The starting design is a nanobody whose three binding loops (CDRs) rest against a mostly helical surface of a PRD domain-containing protein from Algoriphagus. All structures and changes in binding described here are computed from modelled interfaces, not measured.

Target sequence: METKKINSEPLSYFLTLSPGILTETKDFLFDLMEETARAQSIPADRKEDRIYLISHLHRLFAGLEKQRQ

Starting design: QVQLVESGGGVVQAGGSLRLSCAASGSLDKYSILAWYRQAPGNVRRLVAAIFVGSDFINYEDSVRGRFTISRDNAENTVSLQMNSLKPEDTAIYYCNVKTGFRFSSNREESWGQGTQVTVSS

A model of the two together, with the target as the first chain:
């Protein structure tokens, strides 16, 4: 099944939250990966799943930041 | 499915260094997690270091942080582990691993190497 088209309205709203929202979100996601990796309360397999997803979200926001320029 | 072959293991004195290499039979482009694991006698296999290629974030086990460095070479389809300041407790079989997604994904693909022995004598 092909990827369905996504309505851009939620992204447009997100971009209004602050002028630097893309950079702020990208930097927050990287910090979140570091915090997750060092957390002693999270089992290793859950860390892996969390960091996997966060790493791709970080890449997404880095790409959006680059395109906005 | 790529095939993975580890090399670079051996016997080394405490304080020494080794560099492990993992050669893939083909492109690693589809894999999002590139990792080294190790298994000491009588223990379960545990993560040593992983590259999350989405953001190039690197996670290290606490006991190796600052001493080990994981890296990849896309042109050579290799994943390497530089191991410095080796200790007897680093003695284990080291395994290379690559994964496409998280463990519950229906499209997940995973490959393991056969392992390479590292023995650190006191």
């Amino acid at each position: 099944m092909e990827t369905k088209k996504i309505n851009s309205e939620p992204l447009s709203y997100f971009l209004t939250l602050s002028p630097g929202i893309l950079t702020e979100t990208k930097d927050f996601l990287f910090d979140l990966m570091e915090e997750t990796a060092r957390a002693q309360s999270i089992p290793a397999d859950r860390k892996e799943d969390r960091i996997y997803l966060i790493s791709h979200l970080h890449r997404l926001f880095a790409g959006l930041e680059k395109q906005r320029q | 499915q790529v095939q993975l072959v580890e090399s670079g293991g051996g016997v080394v004195q405490a304080g020494g260094s080794l560099r492990l290499s993992c050669a893939a039979s083909g492109s690693l482009d589809k894999y999002s997690i590139l990792a080294w694991y190790r298994q000491a006698p009588g223990n379960v296999r545990r993560l040593v270091a992983a590259i999350f290629v989405g953001s190039d974030f690197i996670n290290y086990e606490d006991s190796v942080r600052g001493r080990f460095t994981i890296s990849r070479d896309n042109a050579e389809n290799t994943v390497s582990l530089q191991m410095n300041s080796l200790k007897p407790e680093d003695t284990a079989i080291y395994y290379c691993n690559v994964k496409t997604g998280f463990r519950f994904s229906s499209n997940r693909e995973e490959s393991w190497g056969q392992g390479t022995q590292v023995t650190v004598s006191s």

Numbering runs sequentially along each chain, without an antibody scheme. CDR1 lies against target E48, Y52 and H56. CDR2 places F52 on target E48, I51 and Y52, and F57 on a largely hydrophobic patch of target F30, M33, E34, A37 and I51. In CDR3, K99 and R103 form salt bridges with the target's acidic D45, E48 and D49.

Each candidate is compared with the parent sequence, the best design so far. Mutations are always in the binder.

## Candidate 1

What happens with S to H at position 55, F to R at position 102 and R to H at position 103? The serine touches target S55 and H58, the phenylalanine target D49 and Y52, and the arginine target D45 and D49.

Result: The calculation disfavors the candidate, and no reliable pose emerges. Crowding at position 55 or lost CDR3 contacts could be responsible.

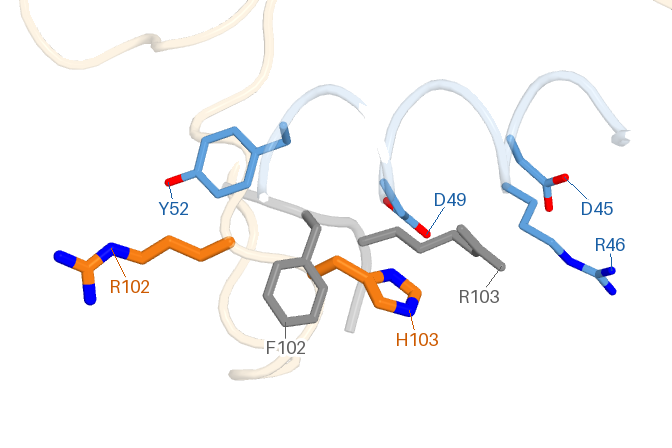
R to H at position 103 and F to R at position 102 near target D45, D49 and Y52, with old side chains gray, new ones orange and target residues blue. Each close-up shows one of several predicted models, with close polar atoms joined by dashes; some don't hold up in repeat predictions, and the text doesn't count them.

## Candidate 2

How does the binder take S to T at position 55, F to H at position 57 and T to F at position 100? S55 meets target S55 and H58, F57 covers the hydrophobic patch, and T100 grazes target Y52.

Result: Binding is predicted to weaken greatly, with placement uncertain. Histidine, smaller and more polar, may cover the patch poorly.

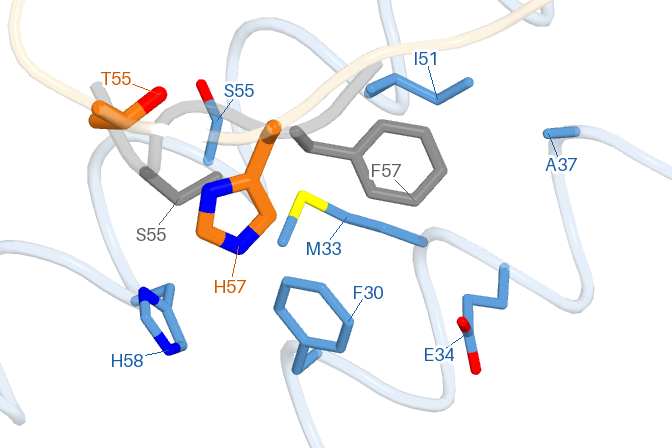
F to H at position 57 and S to T at position 55, overlaid on the parent's pose near target F30, M33 and H58.

## Candidate 3

What about V to R at position 53, G to D at position 54 and S to R at position 55? The valine has no stable contact, the glycine skims target S55, H56 and R59, and the serine meets target S55 and H58.

Result: This is strongly disfavored by the calculation, without a dependable pose. The new arginines may crowd the loop or repel target R59.

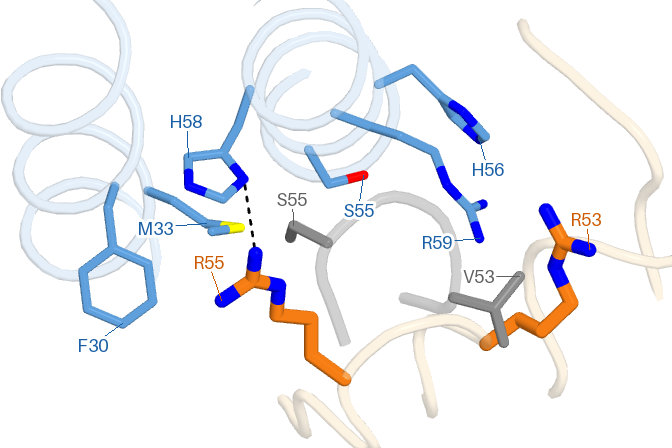
V to R at position 53 and S to R at position 55 beside target H56, H58 and R59.

## Candidate 4

What follows from F to M at position 52, K to E at position 99 and F to L at position 102? F52 lies on target E48, I51 and Y52, K99 pairs with target E48, and F102 touches target D49 and Y52.

Result: Predicted binding is much weaker, and the pose is unresolved. Glutamate probably turns attraction to target E48 into repulsion, though two aromatic rings also disappear.

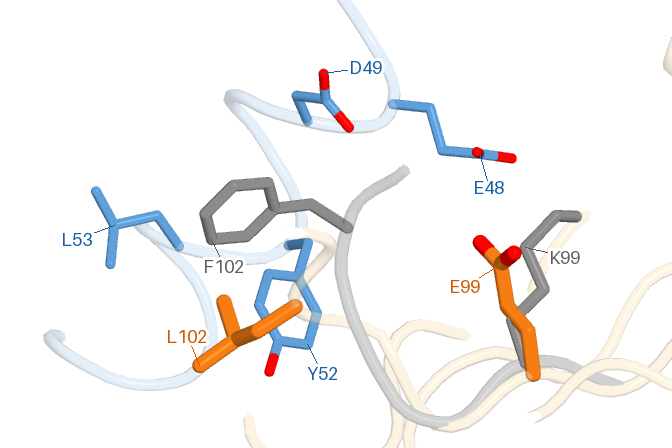
F to L at position 102 and K to E at position 99, overlaid on the parent's pose near target E48, D49 and Y52.

## Candidate 5

How do I to V at position 33 and G to R at position 54 fare? I33 rests on target E48 and Y52, while G54 hardly reaches target S55, H56 and R59.

Result: The calculation heavily disfavors the pair and finds no convincing pose. Arginine may be too bulky and positive beside target R59.

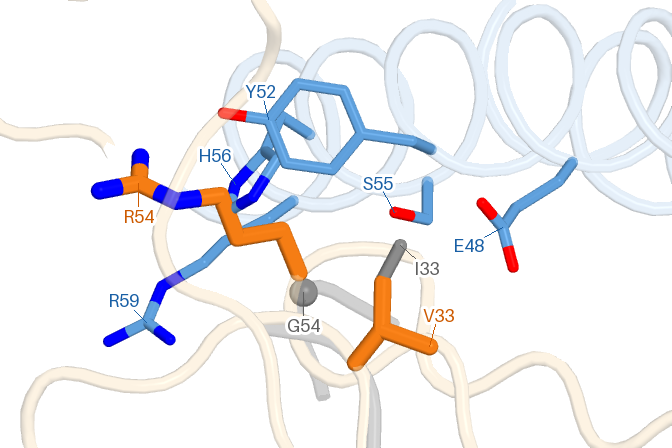
G to R at position 54 and I to V at position 33, overlaid on the parent's pose near target E48, Y52 and R59.

## Candidate 6

What comes of S to P at position 32, G to A at position 54 and F to P at position 102? S32 touches target Y52 and hydrogen-bonds to target H56. G54 skims target S55, H56 and R59, and F102 meets target D49 and Y52.

Result: Binding is predicted to strengthen greatly, and this becomes the parent sequence. A54 now sits firmly against the residues glycine skimmed. Both prolines keep the earlier packing, though the bond to target H56 goes. Binder S55 gains hydrogen bonds to target H58 and the backbone of target S55, and binder D62 gains one to target Q40. Stiffer loops and a filled gap may both help, but their shares cannot be separated.

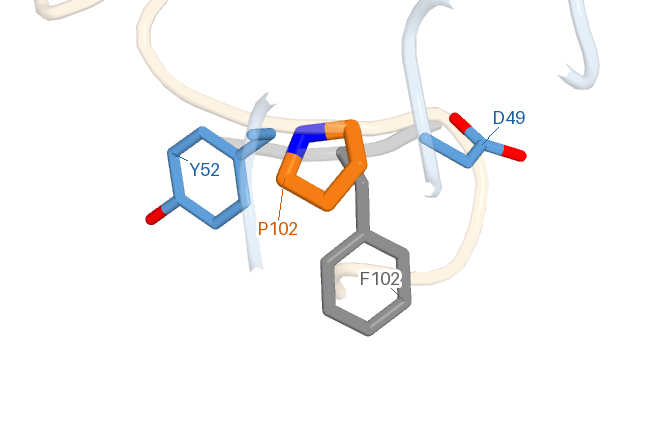
F to P at position 102 against target D49 and Y52.

## Candidate 7

What is the effect of I to V at position 33 and S to I at position 55? I33 contacts target E48 and Y52, and the serine hydrogen-bonds to target S55 and H58.

Result: The candidate is disfavored by the calculation. V33 keeps the same partners, while I55 reaches additionally to target F30, M33 and R59 but loses the serine's hydrogen bonds. Binder A54 trades packing against target R59 for a backbone bond to it. Extra bulk may be a poor exchange for a small polar fit.

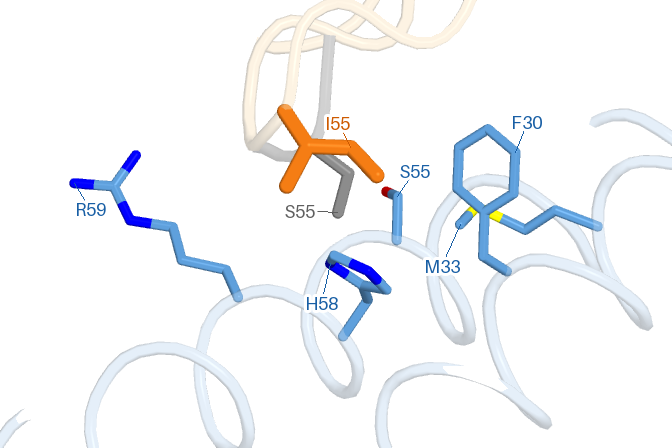
S to I at position 55 among target F30, M33, H58 and R59.

## Candidate 8

What happens with S to V at position 55, P to A at position 102 and F to W at position 104? The serine bonds to target S55 and H58, P102 rests on target D49 and Y52, and F104 on target D49.

Result: These mutations are predicted to weaken binding. V55 adds target M33 and R59, A102 keeps its partners, and W104 extends to target Y52 and L53. The wider contact may not repay the lost serine bonds and proline rigidity.

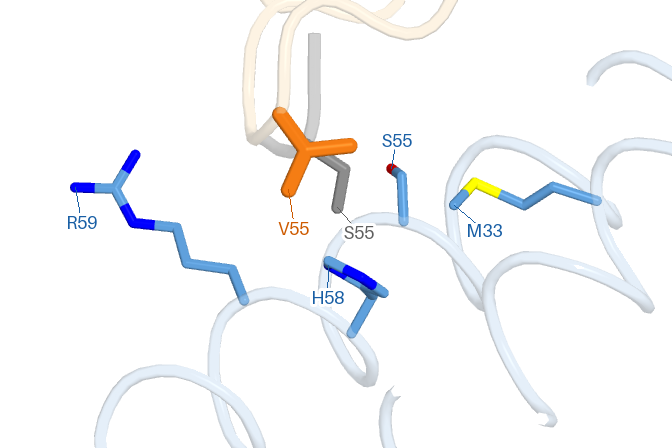
S to V at position 55 beside target M33, S55, H58 and R59.

## Candidate 9

How about F to W at position 57, R to K at position 103 and F to L at position 104? F57 covers the hydrophobic patch, R103 forms salt bridges with target D45 and D49, and F104 touches target D49.

Result: The calculation disfavors this combination. W57 touches the same patch, K103 keeps only the D45 salt bridge, and L104 scarcely reaches target D49. Binder D62 and R65 gain salt bridges to target R38 and E34 while losing other contacts. Looser CDR3 packing or a shift around the larger ring could explain the outcome.

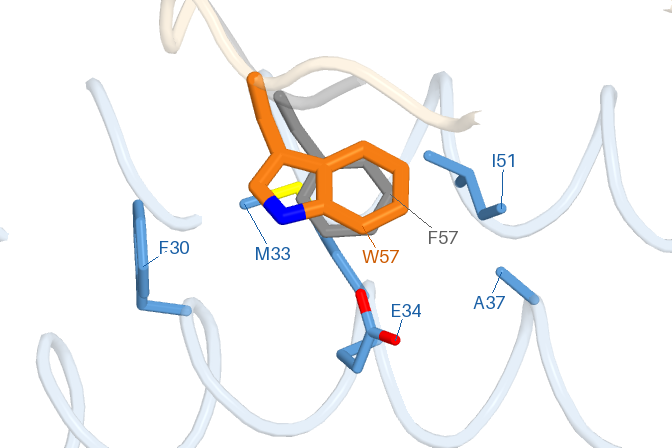
F to W at position 57 on target F30, M33, E34, A37 and I51.

## Candidate 10

What do F to L at position 57 and T to I at position 100 do? F57 spans the patch around target M33, and T100 only brushes target Y52.

Result: A large loss of binding is predicted, with no trustworthy pose. Leucine is hydrophobic but lacks a flat ring, so shape may matter here.

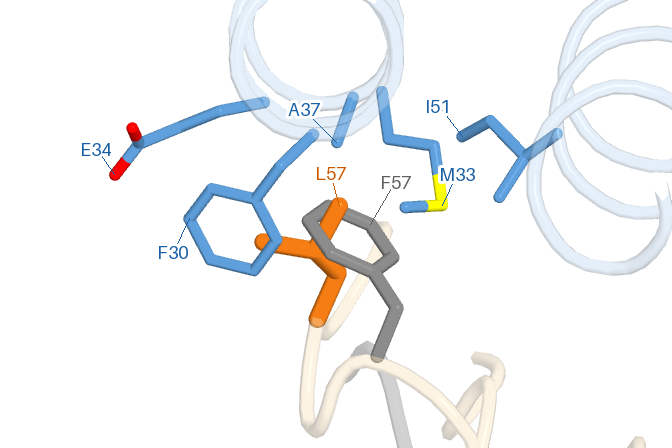
F to L at position 57 near target F30, M33, A37 and I51.

## Candidate 11

What follows from S to A at position 55, F to R at position 57 and G to I at position 101? The serine bonds to target S55 and H58, F57 occupies the hydrophobic patch, and G101 grazes target Y52.

Result: The set is strongly disfavored by the calculation and cannot be placed reliably. A charge on the patch is a plausible cause, as are the lost hydroxyl and glycine.

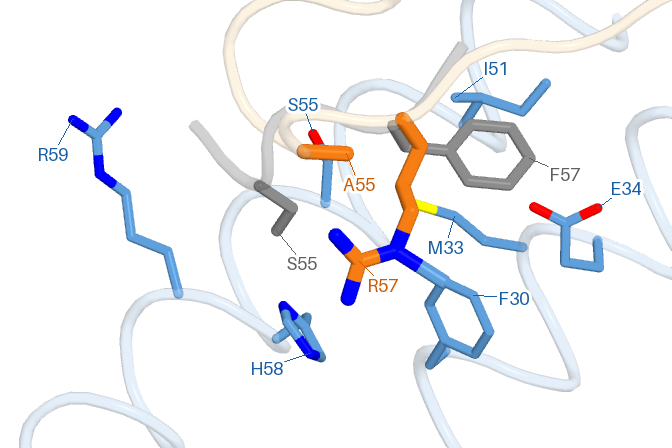
F to R at position 57 and S to A at position 55 near target F30, M33, I51 and H58.

## Candidate 12

How do R to A at position 103 and F to M at position 104 fare? R103 makes salt bridges with target D45 and D49 and a backbone hydrogen bond to the latter, which F104 also touches.

Result: The pair is favored by the calculation and becomes the parent sequence. A103 touches target D45 and bonds through its backbone to target E48 and D49. M104 packs against target D49 and adds a backbone bond to it. Target E48 gains contact with binder P102 and a salt bridge with binder R108, while binder Y37 and S55 lose their hydrogen bonds. Less bulky side chains may let the loop settle closer, outweighing the lost salt bridges.

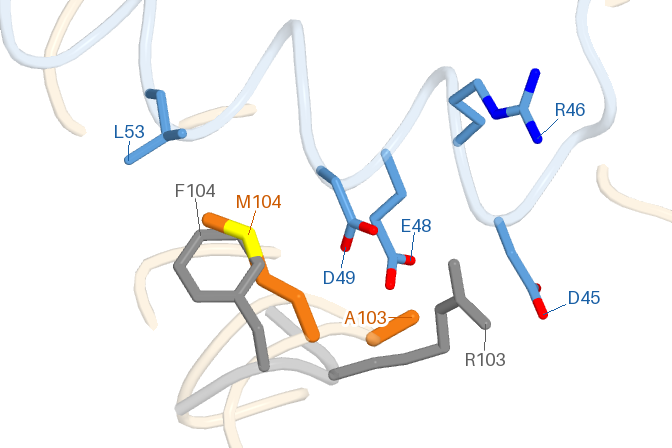
R to A at position 103 and F to M at position 104 beside target D45, E48 and D49.

## Candidate 13

What about S to T at position 55 and G to I at position 101? The serine lies against target S55 and H58, and the glycine just reaches target Y52.

Result: Binding is predicted to weaken sharply, leaving the pose uncertain. Either branched side chain might distort its loop.

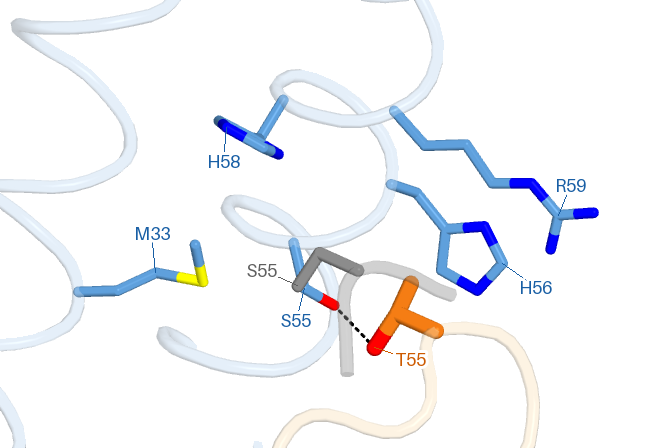
S to T at position 55 near target M33, S55, H58 and R59.

## Candidate 14

What if S to T at position 55 comes with P to G at position 102? The serine meets target S55 and H58, and P102 rests on target E48, D49 and Y52.

Result: The calculation strongly disfavors this pairing. T55 adds contact with target M33 and a hydrogen bond to target H58, but G102 makes only glancing contact. Binder A103 and M104 each lose a backbone bond, suggesting that proline helps hold CDR3 in place.

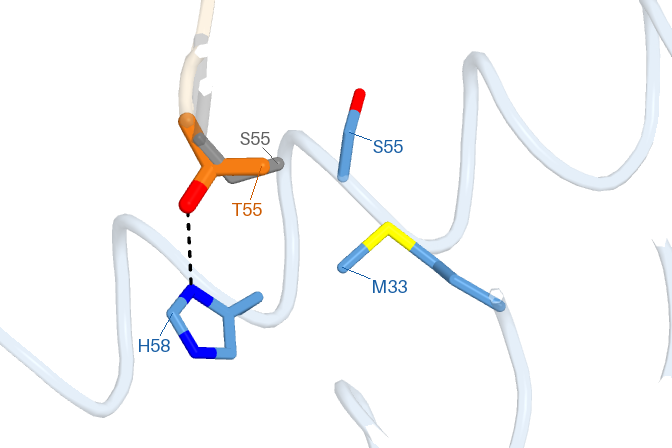
S to T at position 55 against target M33, S55 and H58.

## Candidate 15

What comes of I to S at position 33, F to Q at position 52 and F to H at position 57? I33 and F52 both press on target E48 and Y52, while F52 and F57 share target I51.

Result: Much weaker binding is predicted, with no settled pose. Making all three polar probably strips away central hydrophobic packing.

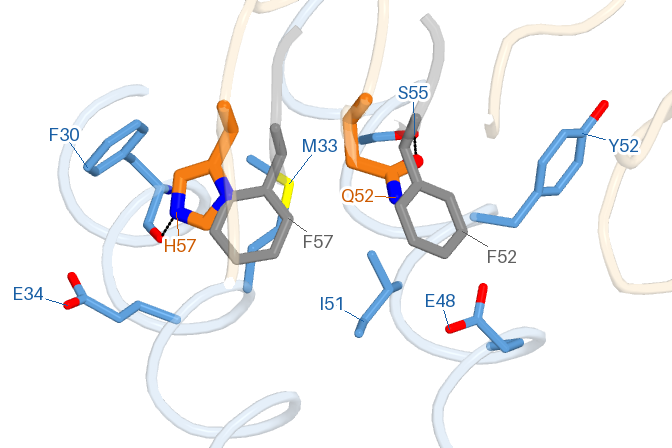
F to H at position 57 and F to Q at position 52 near target F30, M33, I51 and Y52.

## Candidate 16

What happens with K to S at position 30, F to Y at position 52 and M to S at position 104? K30 has no lasting contact, F52 lies on target E48, I51 and Y52, and M104 touches target D49 and bonds to it through the backbone.

Result: These mutations are predicted to strengthen binding and carry forward into the parent sequence. S30 stays clear of the target, and binder Y52 preserves the ring's contacts. S104 keeps the backbone bond and adds a side-chain hydrogen bond to target D49, while binder S55 gains hydrogen bonds to target S55. A hydroxyl plausibly suits the acidic neighbor, though no mutation is tested alone.

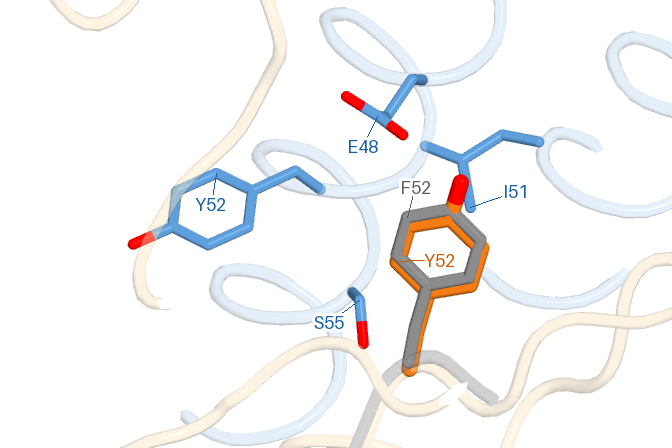
F to Y at position 52 against target E48, I51, Y52 and S55.

## Candidate 17

How does the binder take I to V at position 33 and Y to R at position 52? Both old residues contact target E48 and Y52, and the tyrosine also meets target I51.

Result: The candidate is heavily disfavored by the calculation, and its placement is unclear. Although target E48 offers an opposite charge, arginine probably cannot replace the ring's packing.

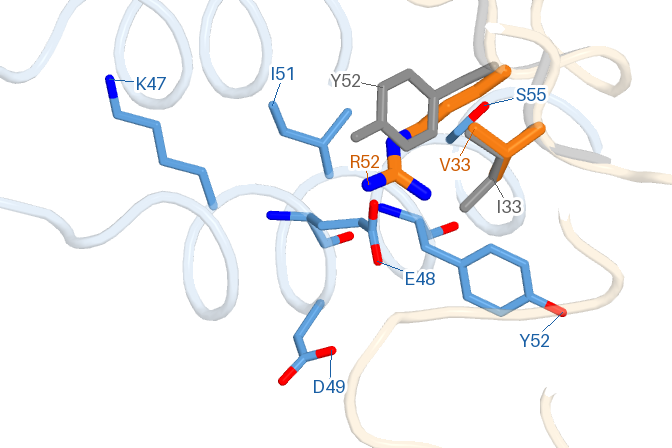
Y to R at position 52 and I to V at position 33, overlaid on the parent's pose near target E48, I51 and Y52.

## Candidate 18

What is the effect of A to S at position 54, S to G at position 55 and P to N at position 102? A54 touches target S55, H56 and R59, the serine meets target S55 and H58, and P102 lies on target E48, D49 and Y52.

Result: Predicted binding weakens greatly. S54 only brushes target R59, G55 has no stable contact, and N102 hardly meets target Y52. Binder A103 loses its contacts too. A few new ones form nearby, but both loops appear to have slipped.

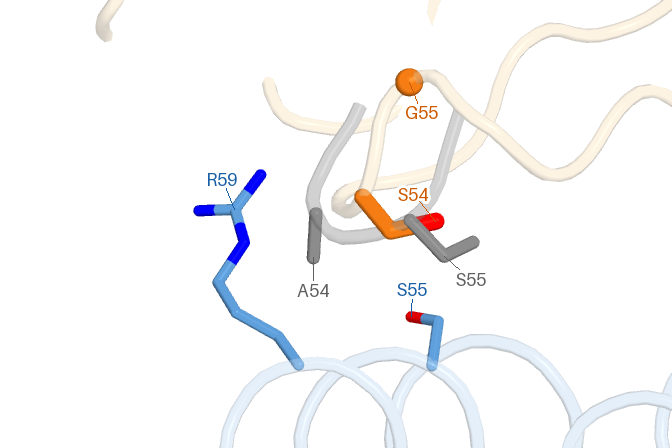
S to G at position 55 and A to S at position 54 near target S55 and R59, with the parent overlaid on the new pose.

## Candidate 19

What follows from Y to Q at position 52, A to P at position 54 and F to Y at position 57? The tyrosine rests on target E48, I51 and Y52, A54 on target S55, H56 and R59, and F57 on the hydrophobic patch.

Result: The calculation disfavors this by a wide margin. Q52 touches only target I51 and S55, and P54 only target R59. Y57 hydrogen-bonds to target E34 and the backbone of target M33 but leaves target A37, and binder S55 loses its hydrogen bonds. The new bonds apparently cannot offset the lost CDR2 fit.

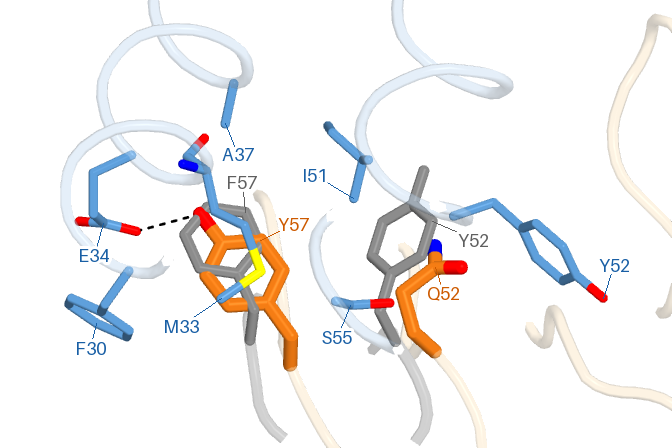
F to Y at position 57 and Y to Q at position 52 near target M33, E34, I51 and Y52.

## The final design

Candidate 16 is the best overall, combining its mutations with those of candidates 6 and 12. Its modelled interface is confident, and it is predicted to bind far more strongly than the starting design.

Final sequence: QVQLVESGGGVVQAGGSLRLSCAASGSLDSYPILAWYRQAPGNVRRLVAAIYVASDFINYEDSVRGRFTISRDNAENTVSLQMNSLKPEDTAIYYCNVKTGPASSSNREESWGQGTQVTVSS

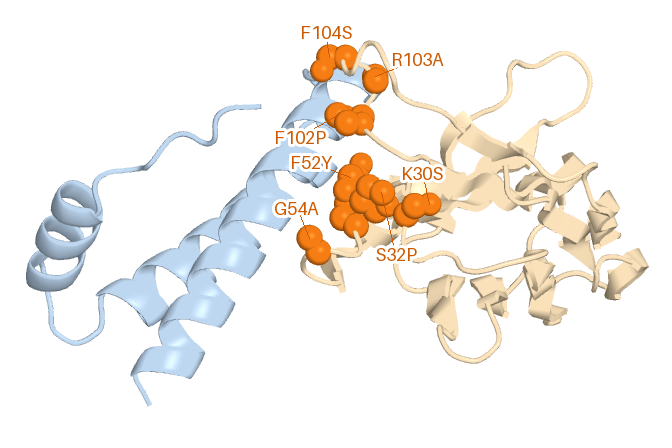
The whole final complex, with the target pale blue, the binder pale orange and side chains that differ from the start as orange spheres.

What does this target want from a binder? Since mutations always come in groups, preferences at single positions remain inferences. The predictions favor a hydrophobic center: phenylalanine at binder position 57 on the patch around target M33, an aromatic ring at 52 against target I51 and Y52, and isoleucine at 33. Beside target S55, H58 and R59 they favor small residues, alanine at 54 and serine at 55. Prolines at 32 and 102 rest on target Y52 and may steady their loops.

At the target's acidic face, the predictions favor alanine at 103 and serine at 104, which allow close hydrogen bonding, with binder K99 and R108 pairing with target E48.

The changes to avoid, by these predictions, are replacing F57 or binder S55, removing the ring at 52, putting bulk or charge at 54, reversing the charge at 99, and giving up P102. Extra contacts alone do not ensure stronger predicted binding.